# Antibody edits against a DUF192 domain-containing protein

The target is a DUF192 domain-containing protein from Mycoplasmopsis arginini: MNITIGGKNIPGEYLTNPEDIQRGMMGRTSLDGCMVFKMSRGHHSFWMKNCLIPLDIVFVLNGRVTQIHRDCPPPDVHRMNPPRYTGIGDHVIEFEGGTCPDVKVGDKVGIYP

The starting Fv, with heavy (H:) and light (L:) chains each numbered sequentially: VH: EVQLVESGGGLVQPGGSLRLSCAASGFTFSDYFMSWVRQAPGKGLEWVSVIDLNGKAYYADSVKGRFTISRHNSKNTLYLQMNSLRAEDTAVYYCARGVLKYDVWGQGTTVTVSS VL: DIVMTQSPSFLSASVGDRVTITCRASQGIKRFRLAWYQQKPGKAPKLLIYAADKLQSGVPSRFSGSGSGTEFTLTISSLQPEDFATYYCQQNDRNNRSTFGQGTKLEIK

Predicted complex (target, then binder):
């Protein structure tokens, strides 16, 4: 699968079932391109639990960016309540931290399963 | 207290075999990648192998095909099976927790490969 | 594999000095993949810095890291007697393969 974002065509992994979505990037040390989460339309809350690398987390609704969280760090082992990264969307897209194209809220995203 | 303790080092002839163990305590062992790093006498650090959370293994080219890393999560133990040993495998072998960084180290176990 | 080259290989310095050790990668690497270690004779290495500039818990604040791309530095702002050791940089690549620099031995002048 691939996406178009920021004038770039980026290959990705497409996650649709609940088990894959819950696992996400957990235990991964790299990501080529992006990881795309198919979500029900609404408010969603993502976290970095068991993630090893920093991530950019982008929320998309109706093919448009609604929220961007850049360079979300792996969890601090001394922090008892890790932060949640929220947004409204029908998809969420994750990139290795710092690799999401330079885009802003309202920009177009094409998602091609 | 987070701890790693290596064992199983010793003197072995070239072509011989040896199995190293690393006992982990004080943390949830199954949540971490585990690595072996070695150091030849008077030399620098050399990565040997890493095993991921699902048991998939990765090896330095110098040991691939001869060494096998494995883990037993219910026993909190990491292993390194070393076969076809060579003089250049002589080193202190360290067990290390992690992959992107090694934040916990054992004190090492010495392997000497000599005629 | 990505080759990590440290400079200098050997350094003589006095207590109170500011010391900088450089690690150069054979190709660009992400900051989150770079770590620094201290090793004293007869001891296991100790993690100092991870993700290029993040101080490991329990490490004195006189240690700091910086850099990006192909060049990274470890700085000791005011050298203490206990800092005489060998220092290593380490990277982990996209295929879970690690490489270390050859080491920098820091001795008291």
């Amino acid at each position: 699968m691939n996406i178009t974002i920021g004038g770039k065509n980026i290959p990705g992994e497409y996650l649709t079932n609940p088990e894959d979505i819950q696992r996400g990037m957990m235990g991964r040390t790299s990501l080529d391109g992006c990881m795309v989460f198919k979500m029900s339309r609404g408010h969603h809350s993502f976290w970095m639990k068991n993630c090893l690398i920093p991530l950019d987390i982008v929320f998309v609704l109706n093919g448009r960016v609604t929220q961007i969280h850049r360079d979300c760090p792996p969890p601090d082992v001394h922090r008892m309540n890790p932060p949640r990264y929220t947004g409204i969307g029908d998809h969420v897209i994750e990139f290795e931290g710092g690799t999401c194209p330079d885009v802003k809220v309202g920009d177009k995203v094409g998602i091609y399963p | 207290e987070v701890q790693l303790v290596e064992s199983g080092g010793g003197l072995v002839q070239p072509g011989g075999s040896l199995r190293l163990s690393c006992a982990a305590s004080g943390f949830t062992f199954s949540d971490y990648f585990m690595s072996w790093v070695r150091q030849a006498p008077g030399k620098g650090l050399e990565w040997v192998s890493v095993i991921d959370l699902n048991g998939k293994a990765y090896y330095a080219d110098s040991v691939k095909g001869r060494f096998t890393i494995s883990r037993h999560n219910s026993k909190n133990t990491l292993y390194l099976q070393m076969n076809s040993l060579r003089a250049e495998d002589t080193a202190v072998y360290y067990c290390a927790r992690g992959v992107l960084k090694y934040d916990v180290w054992g004190q090492g176990t010495t392997v000497t490969v000599s005629s | 594999d990505i080759v990590m080259t440290q400079s200098p290989s050997f350094l003589s310095a006095s207590v109170g000095d500011r010391v900088t050790i450089t690690c150069r990668a054979s190709q660009g690497i992400k900051r989150f993949r770079l770590a620094w270690y201290q090793q004293k004779p007869g001891k296991a290495p100790k993690l100092l810095i991870y993700a290029a500039d993040k101080l490991q818990s329990g490490v004195p604040s006189r240690f700091s890291g910086s850099g990006s791309g192909t060049e990274f530095t470890l700085t000791i702002s005011s050298l203490q007697p206990e800092d005489f050791a060998t220092y290593y940089c380490q990277q982990n690549d996209r295929n879970n393969r690690s490489t270390f620099g050859q080491g920098t031995k820091l001795e008291i002048k």

All structures and effects on binding are computed, judged from predicted interfaces rather than measured.

## Threonine at L:30, histidine at L:32

Threonine in place of L:Lys30 and histidine in place of L:Phe32, both in CDR-L1, come out behind the starting design in the prediction. The lysine grazes the target's Thr99, whereas threonine grazes Glu96. Histidine keeps phenylalanine's packing against the target's Ile53, Pro54 and Glu96, but its polar ring may suit this partly hydrophobic patch less well.

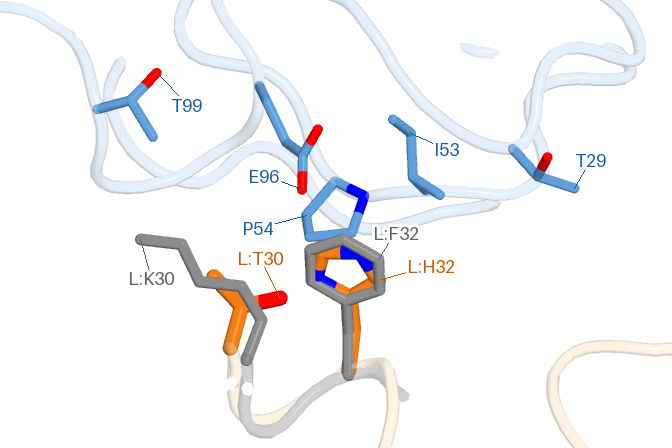
Threonine at L:30 and histidine at L:32 near the target's Ile53, Pro54, Glu96 and Thr99, with old side chains gray, new ones orange and target residues blue. Only one of the repeated predictions is pictured each time, with dashes for its possible hydrogen bonds; the text counts only contacts that most of the models share.

## Tryptophan at H:33, isoleucine at L:32, methionine at L:96

This candidate puts tryptophan in place of H:Phe33, isoleucine in place of L:Phe32 and methionine in place of L:Asn96. It underperforms badly in silico, with no reliable pose. In the running best, H:Phe33 of CDR-H1 rests on the target's Gly27, Thr29 and Leu52, and L:Asn96 of CDR-L3 hydrogen-bonds to Thr29. Methionine lacks that amide, though any of the edits could be responsible.

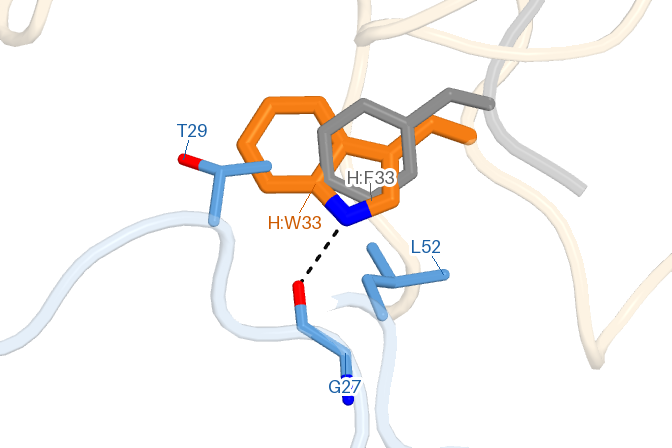
Tryptophan in place of H:Phe33, with the target's Gly27, Thr29 and Leu52.

## Histidine at H:33, phenylalanine at H:100, glutamate at L:57

With histidine in place of H:Phe33, phenylalanine in place of H:Leu100 and glutamate in place of L:Ser57, the predicted effect is strongly negative. The complex cannot be placed with confidence. Both original heavy-chain residues lie against the target's Leu52, so changing them together may disturb a hydrophobic contact. The serine, in CDR-L2, only brushes the target's His78.

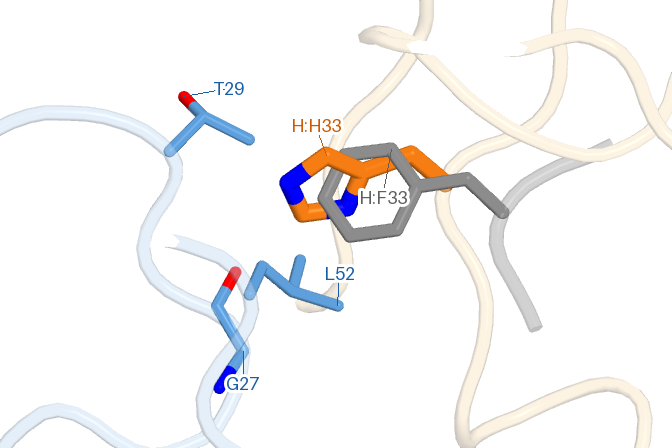
Histidine in place of H:Phe33, with the target's Gly27, Thr29 and Leu52.

## Leucine at L:32, histidine at L:57, arginine at L:96

Leucine in place of L:Phe32, histidine in place of L:Ser57 and arginine in place of L:Asn96 come out far behind in the prediction. No dependable pose emerges to explain why. The candidate gives up both the ring against the target's Ile53 and Pro54 and the compact amide at Thr29, and either loss could matter.

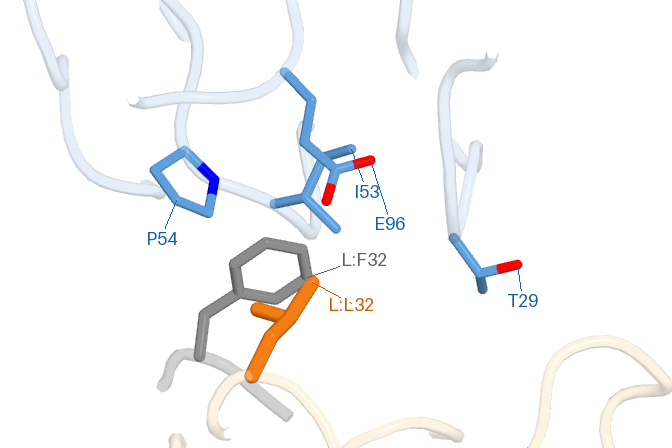
Leucine in place of L:Phe32, with the target's Thr29, Ile53, Pro54 and Glu96.

## Serine at H:32, histidine at L:57

A candidate with serine in place of H:Tyr32 and histidine in place of L:Ser57 outperforms the starting design in silico and becomes the running best. Neither residue at H:32 makes lasting contact with the target. At L:57, a glancing touch on the target's His78 becomes real packing, plausibly because the imidazole reaches further and offers a flat face. That is the visible gain, although the serine may contribute indirectly.

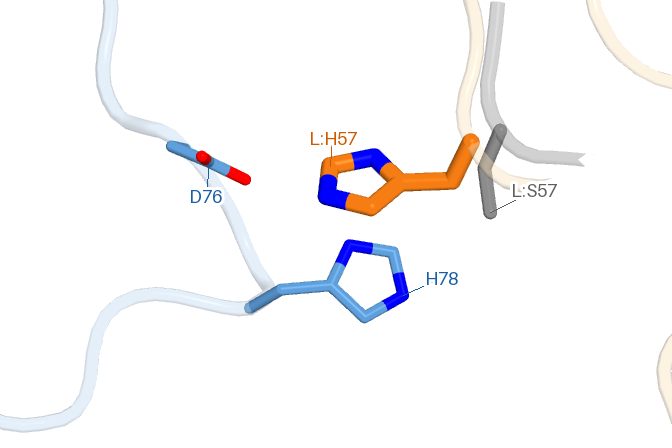
Histidine in place of L:Ser57, with the target's Asp76 and His78.

## Leucine at H:99, isoleucine at H:100

In CDR-H3, leucine in place of H:Val99 and isoleucine in place of H:Leu100 have a large negative predicted effect. Valine sits against the target's Thr29, which the longer leucine hardly reaches, while isoleucine keeps the contact with Leu52. Hydrophobic character is preserved, so the loop probably depends on side-chain shape, including where each residue branches.

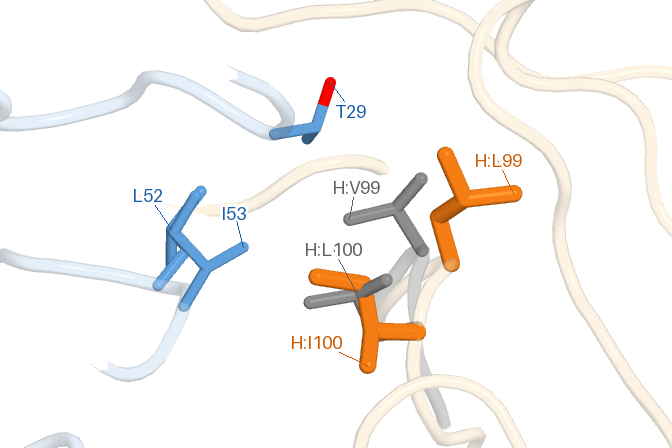
Leucine at H:99 and isoleucine at H:100, with the target's Thr29, Leu52 and Ile53.

## Tryptophan at H:33, threonine at L:93

Tryptophan in place of H:Phe33 and threonine in place of L:Asp93 come out ahead in the prediction, and both are carried forward. Tryptophan keeps the packing on the target's Thr29 and trades the Leu52 contact for a hydrogen bond to the backbone of Gly27, which its indole NH can supply and phenylalanine cannot. L:93 has no persistent target contact either way. Tryptophan's earlier setback may therefore reflect the edits that accompanied it.

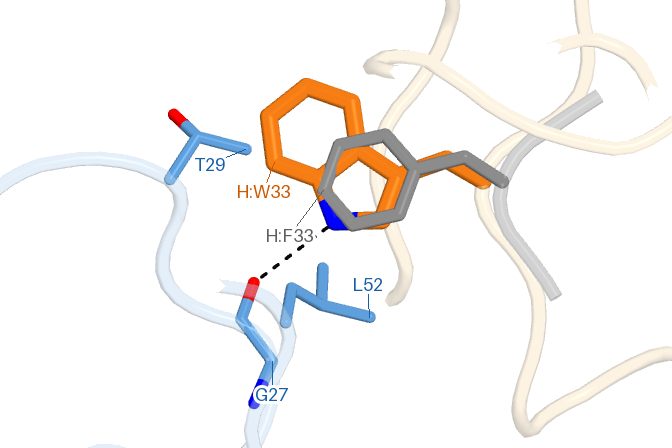
Tryptophan in place of H:Phe33, with the target's Gly27, Thr29 and Leu52.

## Phenylalanine at H:53, tyrosine at L:57, leucine at L:96

The candidate with phenylalanine in place of H:Leu53, tyrosine in place of L:His57 and leucine in place of L:Asn96 underperforms in silico. In CDR-H2, phenylalanine extends a faint touch on the target's Gly27 into packing on Met26, Gly27 and Asn50. However, tyrosine loses His78, and L:Leu96 leans on Thr29 without a hydrogen bond. L:Arg94 also loses its bond to the target's Leu31 backbone. The added packing apparently cannot offset these losses.

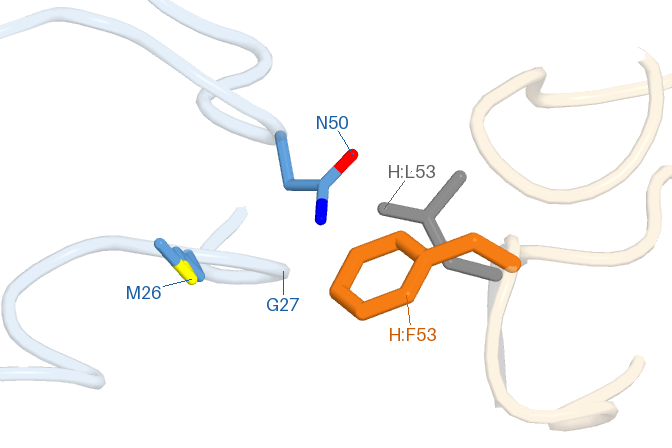
Phenylalanine in place of H:Leu53, with the target's Met26, Gly27 and Asn50 and the old binder laid onto the new pose.

## Phenylalanine at H:53, tyrosine at H:100

The predicted effect of phenylalanine in place of H:Leu53 and tyrosine in place of H:Leu100 is sharply negative, and the pose is uncertain. Phenylalanine at H:53 has already appeared in a well-defined complex, so suspicion falls more on tyrosine. Its ring may fit poorly where leucine meets the target's Leu52.

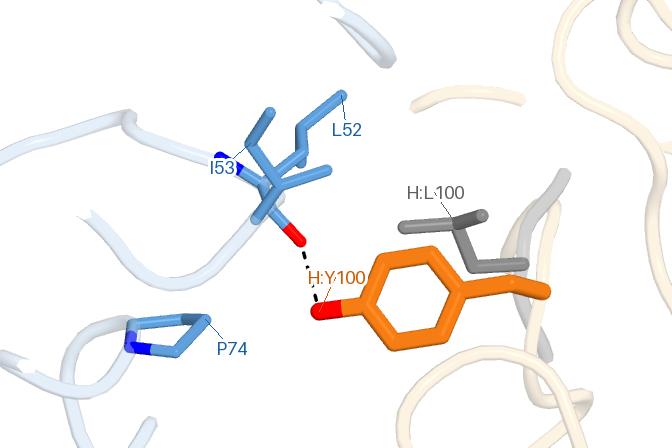
Tyrosine in place of H:Leu100, with the target's Leu52, Ile53 and Pro74.

## Tryptophan at L:32, glycine at L:33, leucine at L:96

Tryptophan in place of L:Phe32, glycine in place of L:Arg33 and leucine in place of L:Asn96 leave the candidate far behind in the prediction, without a trustworthy pose. In the running best, the arginine hydrogen-bonds to the backbone of the target's Thr29, and the asparagine bonds to the same residue. Removing both side chains while enlarging the ring at L:32 plausibly unsettles this region.

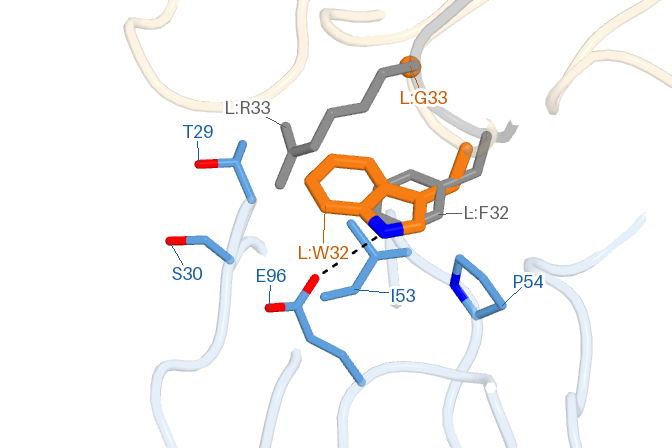
Tryptophan at L:32 and glycine at L:33, with the target's Thr29, Ser30, Ile53, Pro54 and Glu96.

## Methionine at H:33, lysine at L:96

With methionine in place of H:Trp33 and lysine in place of L:Asn96, the candidate underperforms heavily in silico. Its placement is unresolved. Methionine cannot reproduce the indole's bond to the target's Gly27, and lysine, though a hydrogen-bond donor, may be too long and flexible to replace asparagine at Thr29.

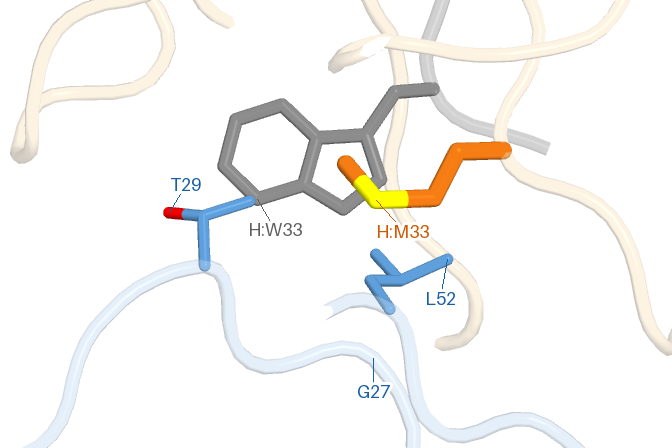
Methionine in place of H:Trp33, with the target's Gly27, Thr29 and Leu52.

## Phenylalanine at L:33, leucine at L:96

Phenylalanine in place of L:Arg33 and leucine in place of L:Asn96 also have a strongly negative predicted effect. No convincing pose forms, and neither new side chain can hydrogen-bond to the target's Thr29. Leucine at L:96 has retained a pose with the arginine present, which suggests that L:Arg33 matters and that bulk cannot replace its polar group.

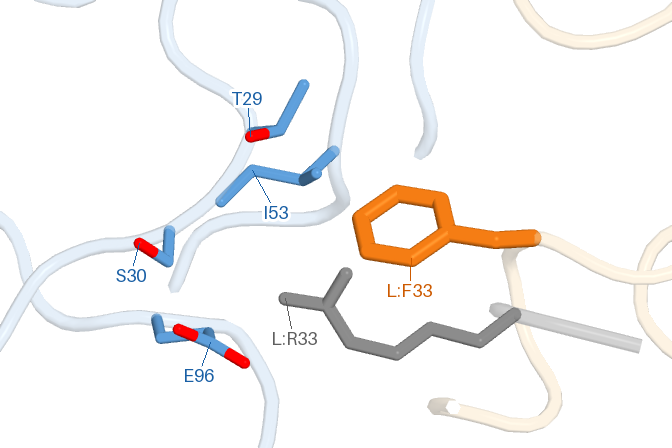
Phenylalanine in place of L:Arg33, with the target's Thr29, Ser30, Ile53 and Glu96.

## Methionine at H:53, arginine at L:30, leucine at L:92

Methionine in place of H:Leu53, arginine in place of L:Lys30 and leucine in place of L:Asn92 come out ahead in the prediction, giving a new running best. Lysine only skims the target's Glu96 and Thr99, whereas arginine's broad guanidinium group allows a salt bridge with Glu96 and a hydrogen bond to the Gly97 backbone. Flexible methionine settles against Gly27, and leucine adds packing on Thr29 from CDR-L3, although L:Arg94 stops packing on Ser30. Each edit adds contact, so the credit cannot be divided.

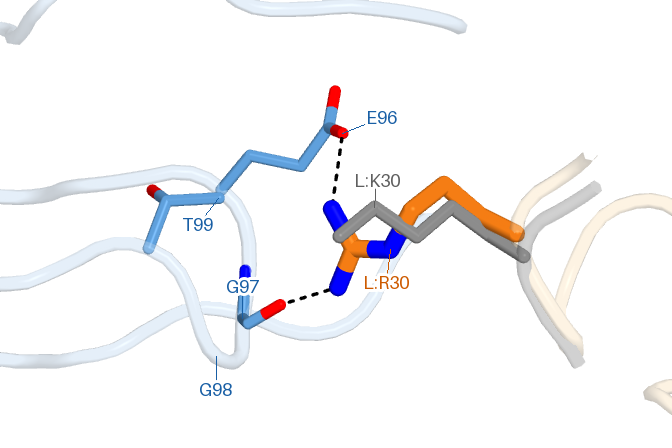
Arginine in place of L:Lys30, with the target's Glu96, Gly97, Gly98 and Thr99.

## Tyrosine at L:32, serine at L:92

Tyrosine in place of L:Phe32, paired with serine in place of L:Leu92, underperforms the running best in silico. Tyrosine still covers the target's Ile53 and Pro54 and now hydrogen-bonds to Glu96, while L:Arg94 regains its packing on Ser30. Serine, however, makes no stable contact with Thr29. The lost packing may outweigh the new bond, or the tyrosine hydroxyl may itself be costly to bury.

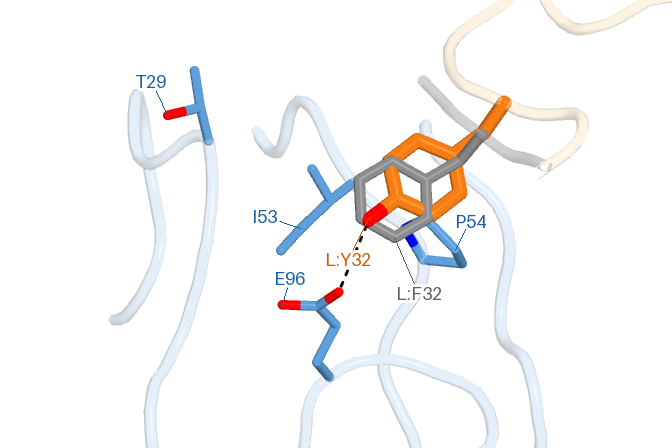
Tyrosine in place of L:Phe32, with the target's Thr29, Ile53, Pro54 and Glu96.

## Phenylalanine at H:33, glutamine at L:92

For phenylalanine in place of H:Trp33 and glutamine in place of L:Leu92, the predicted effect is negative by a wide margin. Phenylalanine lies against the target's Thr29 and Leu52 but forfeits the Gly27 hydrogen bond. Glutamine does not hold Thr29, and L:Arg94 again recovers Ser30. The drop exceeds that of the candidate with serine at L:92, consistent with a contribution from tryptophan, though the comparison does not isolate it.

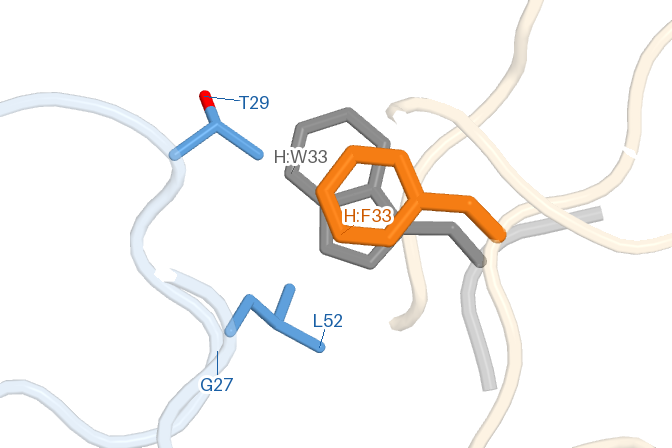
Phenylalanine in place of H:Trp33, with the target's Gly27, Thr29 and Leu52.

## The best design and what the target wants

The overall best carries H:Ser32, H:Trp33, H:Met53, L:Arg30, L:His57, L:Leu92 and L:Thr93. It comes out far ahead of the start in the prediction, with a confidently modelled interface.

Its sequence: VH: EVQLVESGGGLVQPGGSLRLSCAASGFTFSDSWMSWVRQAPGKGLEWVSVIDMNGKAYYADSVKGRFTISRHNSKNTLYLQMNSLRAEDTAVYYCARGVLKYDVWGQGTTVTVSS VL: DIVMTQSPSFLSASVGDRVTITCRASQGIRRFRLAWYQQKPGKAPKLLIYAADKLQHGVPSRFSGSGSGTEFTLTISSLQPEDFATYYCQQLTRNNRSTFGQGTKLEIK

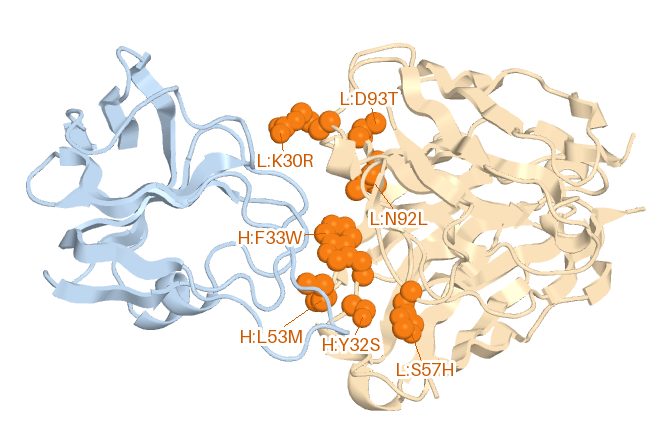
The whole final complex, with the target pale blue, the binder pale orange and side chains that differ from the start as orange spheres.

The predictions favor surrounding the target's Thr29 with both packing and hydrogen bonds. H:Trp33, H:Val99 and L:Leu92 supply the packing, and L:Arg33 and L:Asn96 the bonds. At the nearby Gly27, they favor the indole donor of H:Trp33 with H:Met53 alongside.

On the acidic surface, they favor arginines: L:Arg30 pairs with the target's Glu96, and L:Arg94 with Asp32 and Glu96, each also bonding to target backbone. Elsewhere, the preferred fits are H:Leu100 on the target's Leu52, L:Phe32 on Ile53 and Pro54, and L:His57 on His78.

The predictions argue against stripping the polar groups around Thr29, reshaping H:Val99 and H:Leu100, replacing L:Phe32 or L:Asn96, and putting a polar residue at L:92. Because every candidate combines edits, these preferences are firmer as a pattern than for any single position.